The target is a C-X-C motif chemokine from Pecora, possibly just one domain of it.

Target sequence: MATESSQMFLLLAVLVLGIFADPSESQELRCQCIQTQSDFISPKFIAKVQIIPEGAHCNRKEIIVTLKDGQLICLDPEAEWVMNIIKKIV

Starting antibody Fv, numbered sequentially along each chain: VH: QVQLVQSGAEVKKPGSSVKVSCKASGGSSSNYVISWVRQAPGQGLEYLGEVLPISGSTNYNKKFKGRVTITADKSTSTAYMELSSLRSEDTAVYYCARGPLRGPKDGEDKMYWGQGTMVTVSS VL: DVVMTQSPLSLPVTLGQPASISCRSSQSDENGDLILAFNWFQQRPGQSPRRLIYKASNRDSGVPDRFSGSGSGTDFTLKISRVEAEDVGVYYCMQDLDLPDTFGQGTKLEIK

Predicted starting complex, target first:
């Protein structure tokens, strides 16, 4: 049987825990890439590369390329050939 | 099933231009690349450049710097390669080829070649 | 530009015997990506080229399994396990990793 003080403490604990929610979970819900691909694309067909580092809204690194036909493709940051493209930019 | 049909042979004088056409039949809505490759008599293959017909984007071999213009007309399913300021060493068979924008996937993407167009540059 | 060097340039072969063609790229290829953009082409007499091998070892559709490709780094090999009369022609290696795309000099395969 909880006393009135115990109910107040539980309500305050819930409110305090809500304030300190992990921001990295919010970022996963707002990542731009839903899925990635690891299939090789020749660099000669890539018009633009956007690198989005992990941060408050997405705890995953995102690599977004615009192909010369206008397509936007999310690349797997763990694919070896993708890592090599990033090295050339930096 | 895709076929690439190129325009007929041409004889040109030095300093003039040539424009070779490459018409695709049996085309698809998939994104693809039309590439141009030439072969001088008794010689090997040489890349000229390419076009992505859906966007009009091109890549060129810098060796030809400004002399090659590659275009595509989506309404006629035809790609064009124009070579200006012709020289005798430009005498060659000119091929168009169609391939996938991405590398081949299982069973999807064949590479198709035109029959070649002989361009002869002589005085 | 990347130079692709083939060896041999002339390859007379007896029918039914194996053939082997080497290609070396002048790229540094420290990242190891050349294998993903390495190709072999065949041109029979009087015909347009056709692709045989892509990504160094994958046969294109309709290419007989007597053709195989292998290699790593900057050194690649095309093998024909048993040469047939229809295999006469010129064979080219090609890279499309670095612009411009470049071909080897060609290896002329003949039946002796």
């Amino acid at each position: 049987m909880a006393t009135e003080s115990s109910q107040m403490f539980l309500l305050l604990a819930v409110l305090v825990l809500g304030i300190f929610a992990d921001p990295s979970e919010s970022q996963e819900l707002r990542c731009q890439c839903i899925q990635t691909q690891s299939d090789f694309i020749s660099p000669k067909f890539i018009a633009k590369v956007q690198i989005i580092p992990e941060g408050a809204h997405c705890n995953r690194k995102e690599i977004i390329v615009t192909l010369k036909d206008g397509q936007l493709i999310c690349l797997d940051p763990e694919a070896e050939w993708v890592m090599n493209i990033i090295k050339k930019i930096v | 099933q895709v076929q690439l049909v190129q325009s007929g042979a041409e004889v040109k004088k030095p300093g003039s231009s040539v424009k070779v056409s490459c018409k695709a039949s049996g085309g698809s809505s998939s994104n693809y690349v039309i590439s141009w490759v030439r072969q001088a008599p008794g010689q090997g293959l040489e890349y000229l450049g390419e076009v992505l017909p859906i966007s009009g984007s091109t890549n060129y071999n810098k060796k030809f710097k400004g002399r090659v213009t590659i275009t595509a007309d989506k309404s006629t399913s035809t790609a064009y390669m124009e070579l200006s300021s012709l020289r005798s060493e430009d005498t060659a068979v000119y091929y168009c080829a169609r391939g996938p924008l991405r590398g081949p996937k299982d069973g999807e993407d064949k590479m198709y070649w035109g029959q070649g167009t002989m361009v002869t540059v002589s005085s | 530009d990347v130079v692709m060097t083939q060896s041999p340039l002339s390859l007379p072969v007896t029918l039914g015997q194996p053939a082997s063609i080497s290609c070396r790229s002048s790229q540094s290829d420290e990242n190891g990506d050349l294998i993903l953009a390495f190709n072999w082409f065949q041109q029979r007499p009087g015909q347009s080229p056709r692709r045989l091998i892509y990504k160094a070892s994958n046969r294109d559709s309709g290419v007989p399994d007597r053709f195989s490709g292998s290699g790593s780094g900057t050194d690649f090999t095309l093998k024909i396990s048993r040469v047939e009369a229809e295999d006469v022609g010129v064979y080219y290696c090609m890279q499309d990793l670095d612009l411009p795309d470049t071909f080897g000099q060609g290896t002329k395969l003949e039946i002796k």

Every structure and binding effect described here is computed rather than measured.

## Heavy-chain N31 and S55

With heavy-chain N31->D/S55->D, predicted affinity for the target falls. Both original residues touch target D69, with N31 hydrogen-bonding to it and S55 to the backbone of target K68. The mutant cannot be placed reliably. Two new carboxylates beside an aspartate suggest repulsion, though neither swap can be blamed alone.

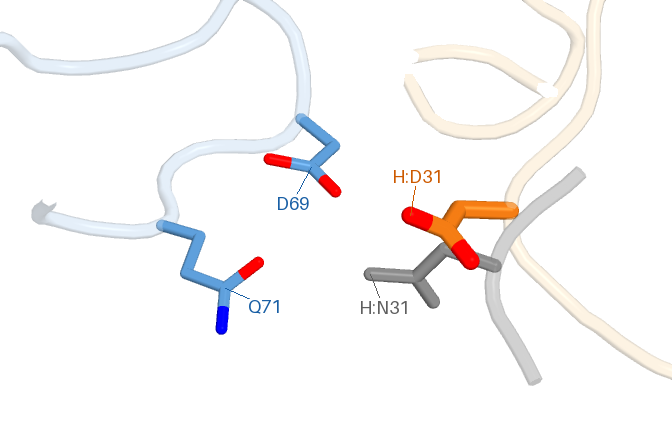
Heavy-chain N31->D near target D69 and Q71, with the old side chain gray, the new one orange and target residues blue. Here and below, any dashes link polar atoms that lie close in one sampled model; the text follows the consensus of the predictions, so the two can differ.

## Heavy-chain S55

Predicted affinity for the heavy-chain S55->G mutant stays about the same. Glycine gives up the hydrogen bond to the target K68 backbone and the contact with target D69, so the serine appears dispensable here. With nothing gained, the starting sequence remains the working design.

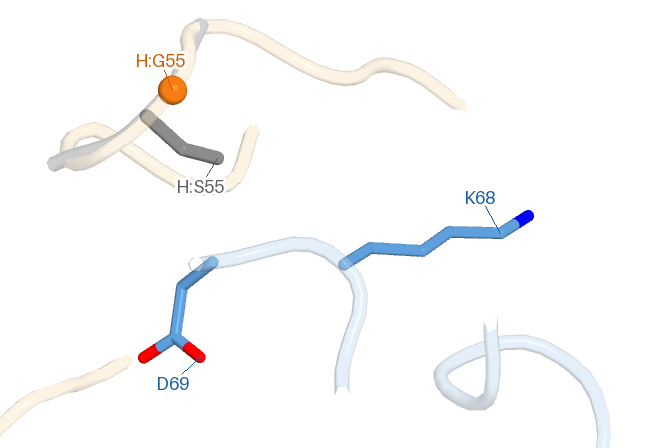
Heavy-chain S55->G beside target K68 and D69.

## Heavy-chain T58 and light-chain D101

Set against the working design, heavy-chain T58->Q/light-chain D101->Y comes out far behind in computed affinity. T58 only grazes target K68, whereas D101 forms a salt bridge with target K44. Losing that charge pair is the likelier cause, but the swaps come together and the mutant's placement is uncertain.

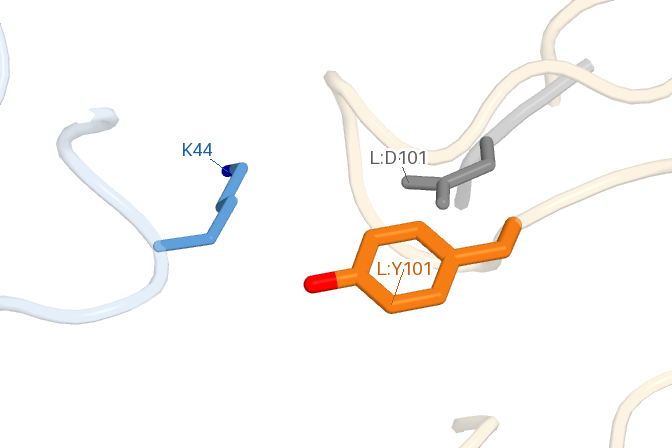
Light-chain D101->Y beside target K44.

## Heavy-chain K105 and light-chain A37

Heavy-chain K105->R/light-chain A37->H gives a much worse predicted binder. K105 just brushes target D39, as A37 does target F40, and the mutant yields no trustworthy complex. Histidine may fit poorly where alanine sat, but such faint contacts do not explain so large a loss.

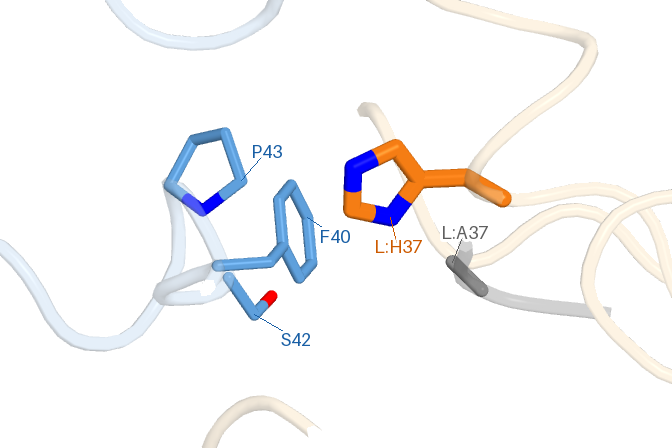
Light-chain A37->H with target F40, S42 and P43.

## Heavy-chain G103 and light-chain N31

With heavy-chain G103->I/light-chain N31->D, modelled affinity rises. In CDR-H3, G103 hardly reaches target F40, while I103 makes a backbone-to-backbone hydrogen bond with it. Light-chain A37 also settles against that residue. Light-chain D31 keeps the asparagine's backbone hydrogen bond and contact with target N84. Replacing a flexible glycine may steady CDR-H3, although neither swap is tested alone. Both enter the working design.

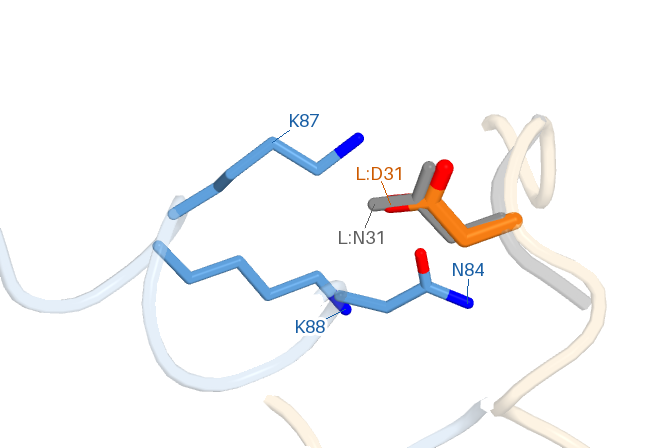
Light-chain N31->D with target N84, K87 and K88.

## Light-chain D96

Predicted affinity for the light-chain D96->R mutant drops sharply. D96, in CDR-L3, makes a backbone hydrogen bond to target S42, and with arginine no dependable binding mode emerges. A backbone bond could in principle survive the swap, so the trouble is probably the added bulk, or a positive charge near target K44.

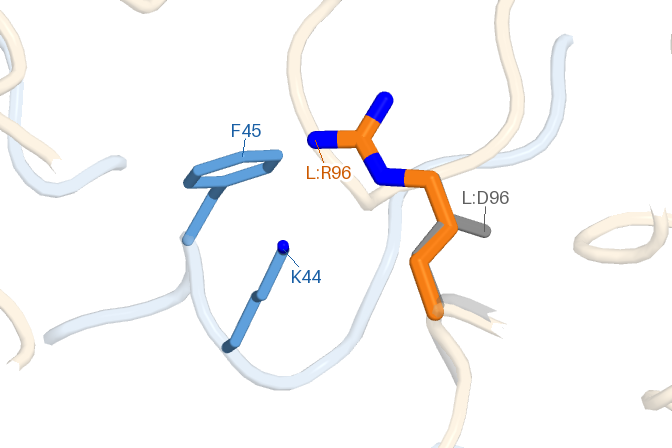
Light-chain D96->R, laid onto the earlier design's pose, with target K44 and F45.

## Light-chain D33

The light-chain D33->Y mutant trails the working design in computed affinity. At this stage D33 only skims target W81, N84 and I85. Tyrosine rests against I85 and K88 on that target helix, but light-chain D31 loses its backbone hydrogen bond to target N84. Accommodating the ring may shift CDR-L1.

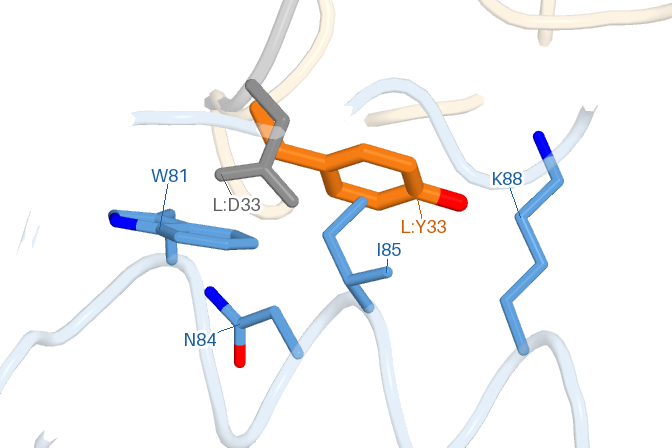
Light-chain D33->Y with target W81, N84, I85 and K88.

## Light-chain L99

Light-chain L99->Q brings essentially no change in predicted binding. Glutamine lies against target K44 as leucine does, suggesting that this contact need not be strictly hydrophobic. Elsewhere, heavy-chain R102 lets go of target Q71 and I73, and light-chain L97 of target P43, without evident cost. The working design keeps leucine.

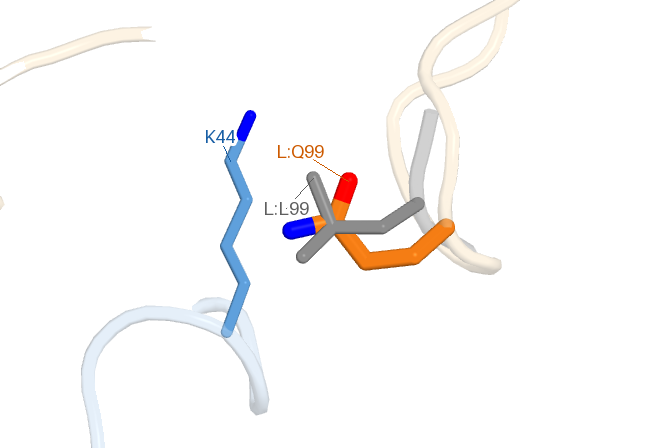
Light-chain L99->Q beside target K44.

## Heavy-chain L52 and light-chain D33

With heavy-chain L52->H/light-chain D33->S, expected affinity falls. L52, in CDR-H2, sits against target F45, K68 and D69, while D33 has only glancing contacts. A polar histidine may suit the target's phenyl ring less well than leucine, but the mutant's geometry is unresolved and the two effects cannot be separated.

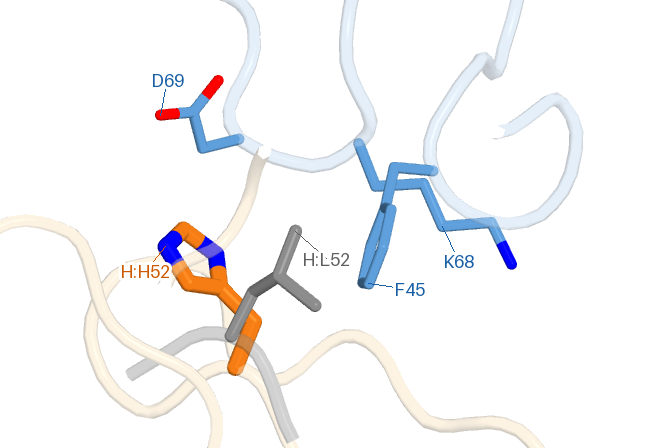
Heavy-chain L52->H with target F45, K68 and D69.

## Heavy-chain N59

Predicted affinity for the heavy-chain N59->D mutant goes down. Asparagine hydrogen-bonds to both target K68 and the backbone of target K44. Aspartate trades these for a salt bridge with K68, and heavy-chain R102 loses its hold on target Q71 and I73. An amide, which can donate as well as accept hydrogen bonds, seems more useful here than a charge.

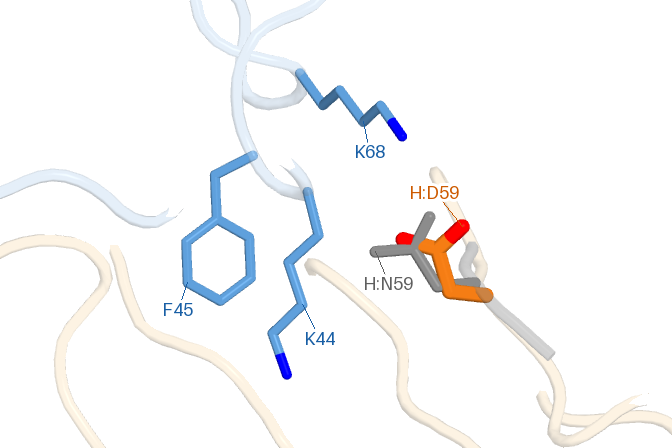
Heavy-chain N59->D with target K44, F45 and K68.

## Heavy-chain L52

Against the working design, heavy-chain L52->G comes out far behind in modelled affinity. Glycine removes the side chain that meets target F45, K68 and D69, and the mutant finds no convincing position on the target. Leucine's nonpolar bulk probably matters, though glycine may also loosen the loop.

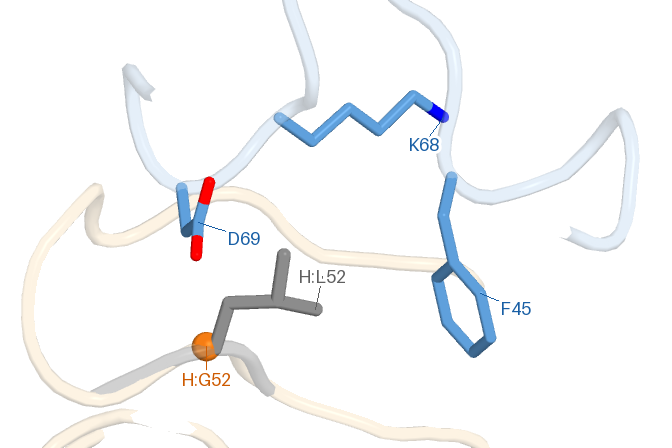
Heavy-chain L52->G, laid onto the earlier design's pose, with target F45, K68 and D69.

## Heavy-chain R102

Heavy-chain R102->F makes a much better predicted binder. Arginine hydrogen-bonds to target Q37 and Q71 while lying across target I41 and I73. Phenylalanine gives up those bonds and nestles against target Q37, D39, I41 and I73. The two isoleucines plausibly prefer an aromatic ring to a charged group.

The neighbours adjust too. Heavy-chain L101 reaches target I41, and heavy-chain S55 and S57 gain contacts with target D69 as heavy-chain L52 and I54 withdraw from it. The swap joins the working design.

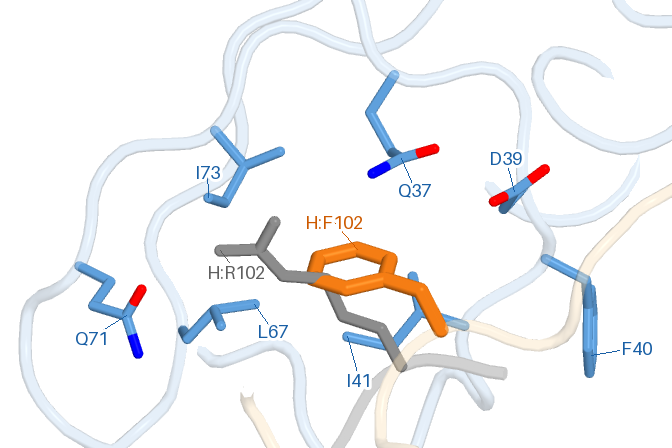
Heavy-chain R102->F among target Q37, D39, I41, Q71 and I73.

## Heavy-chain L101

With heavy-chain L101->M, computed affinity falls. Methionine keeps leucine's contacts with target I41 and F45 and adds target L67. However, heavy-chain S55 loses its hydrogen bond to target D69, and light-chain D33 its salt bridge to target K88. The extra reach may not repay those losses and the cost of ordering a more flexible side chain.

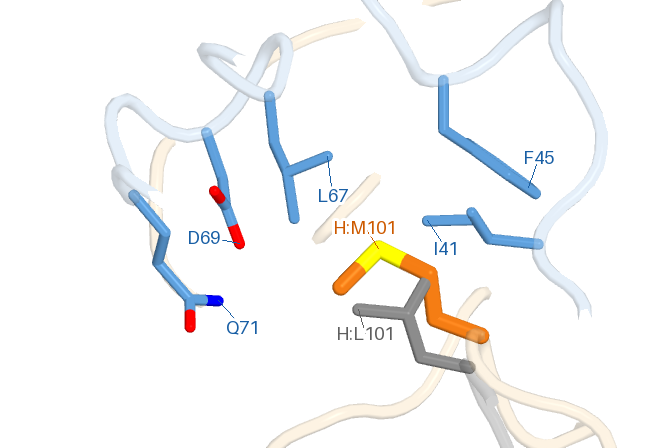
Heavy-chain L101->M with target I41, F45, L67, D69 and Q71.

## Heavy-chain E50

Predicted affinity for the heavy-chain E50->R mutant goes down steeply. Both residues touch target F45, but only glutamate forms a salt bridge with target K44. Heavy-chain N59 also loses its hydrogen bonds to target K44 and K68. Reversing the charge probably turns attraction into repulsion and upsets the surrounding polar network.

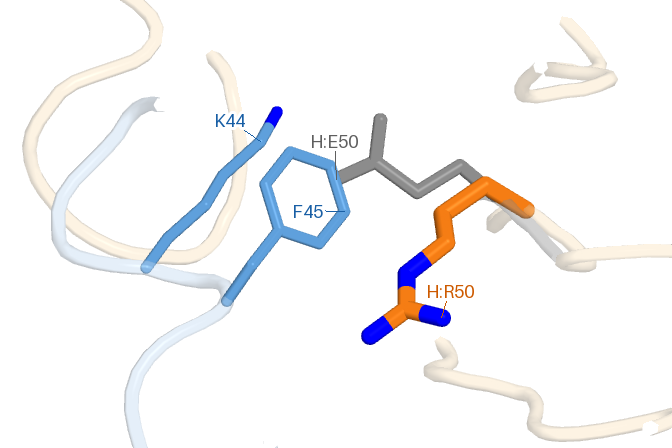
Heavy-chain E50->R beside target K44 and F45.

## Heavy-chain I54 and light-chain A37

The heavy-chain I54->Y/light-chain A37->Y mutant comes out behind the working design in expected affinity. Heavy-chain position 54 scarcely meets target Q71 either way. Light-chain Y37 keeps the contact with target F40 and adds P43, but light-chain D31 and D33 lose packing against target N84, I85 and K88. The larger residue may displace CDR-L1, though its share of the loss is not isolated.

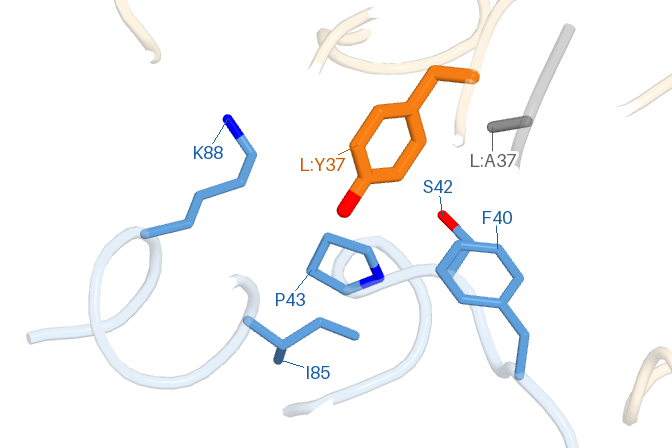
Light-chain A37->Y with target F40, S42, P43, I85 and K88.

## Light-chain D33 revisited

Light-chain D33->L gives a better predicted binder. By now the aspartate touches target N84, I85 and K88, forming a salt bridge with the lysine. Leucine keeps the packing and adds target W81, while light-chain D98 takes over the salt bridge. Heavy-chain N59 loses its bond to the target K44 backbone. A moderately sized nonpolar residue seems to suit the helix around target W81 better than a charge or a bulky ring, and the swap is kept.

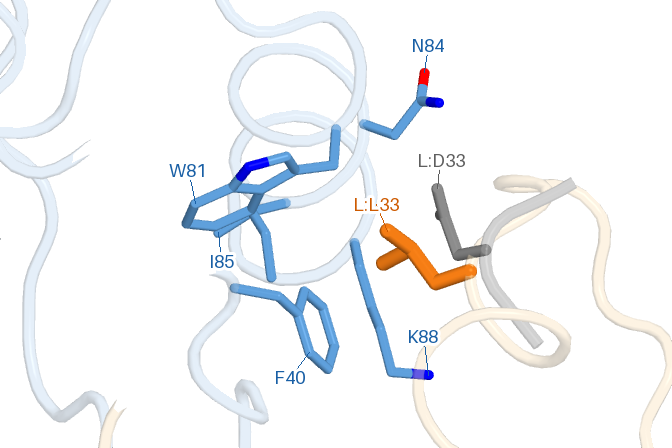
Light-chain D33->L with target F40, W81, N84, I85 and K88.

## What this target wants

The best design of the series carries heavy-chain R102->F/G103->I and light-chain N31->D/D33->L. It is predicted to bind far better than the start, through a confidently modelled interface.

Final sequence: VH: QVQLVQSGAEVKKPGSSVKVSCKASGGSSSNYVISWVRQAPGQGLEYLGEVLPISGSTNYNKKFKGRVTITADKSTSTAYMELSSLRSEDTAVYYCARGPLFIPKDGEDKMYWGQGTMVTVSS VL: DVVMTQSPLSLPVTLGQPASISCRSSQSDEDGLLILAFNWFQQRPGQSPRRLIYKASNRDSGVPDRFSGSGSGTDFTLKISRVEAEDVGVYYCMQDLDLPDTFGQGTKLEIK

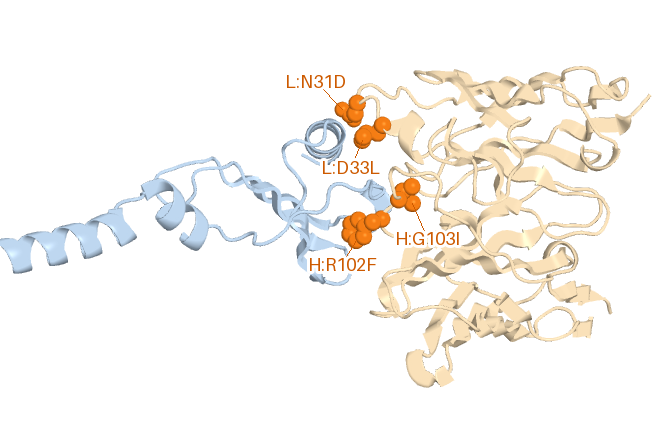
The whole final complex, with the target pale blue, the binder pale orange and side chains that differ from the start as orange spheres.

The predictions favor nonpolar cover for the target's hydrophobic surface. Heavy-chain L52, L101 and F102 together cover target F45, I41 and I73, while light-chain L33 and L36 cover target W81, I85 and F40. Backbone hydrogen bonds tie heavy-chain I103 to target F40 and light-chain D31 to target N84, though those two swaps are supported only as a pair.

They also favor acidic partners for target K44, namely heavy-chain E50 and light-chain D101, with aspartate retained at light-chain 96 and an amide at heavy-chain 59. Heavy-chain 55 tolerates glycine, and light-chain 99 glutamine.

The changes to avoid, as modelled, are positive charge near target K44, removing the side chain at heavy-chain 52, methionine at heavy-chain 101 and tyrosine at light-chain 33. On the weaker evidence of paired swaps, added acids beside target D69 and large rings at light-chain 37 also look unfavorable.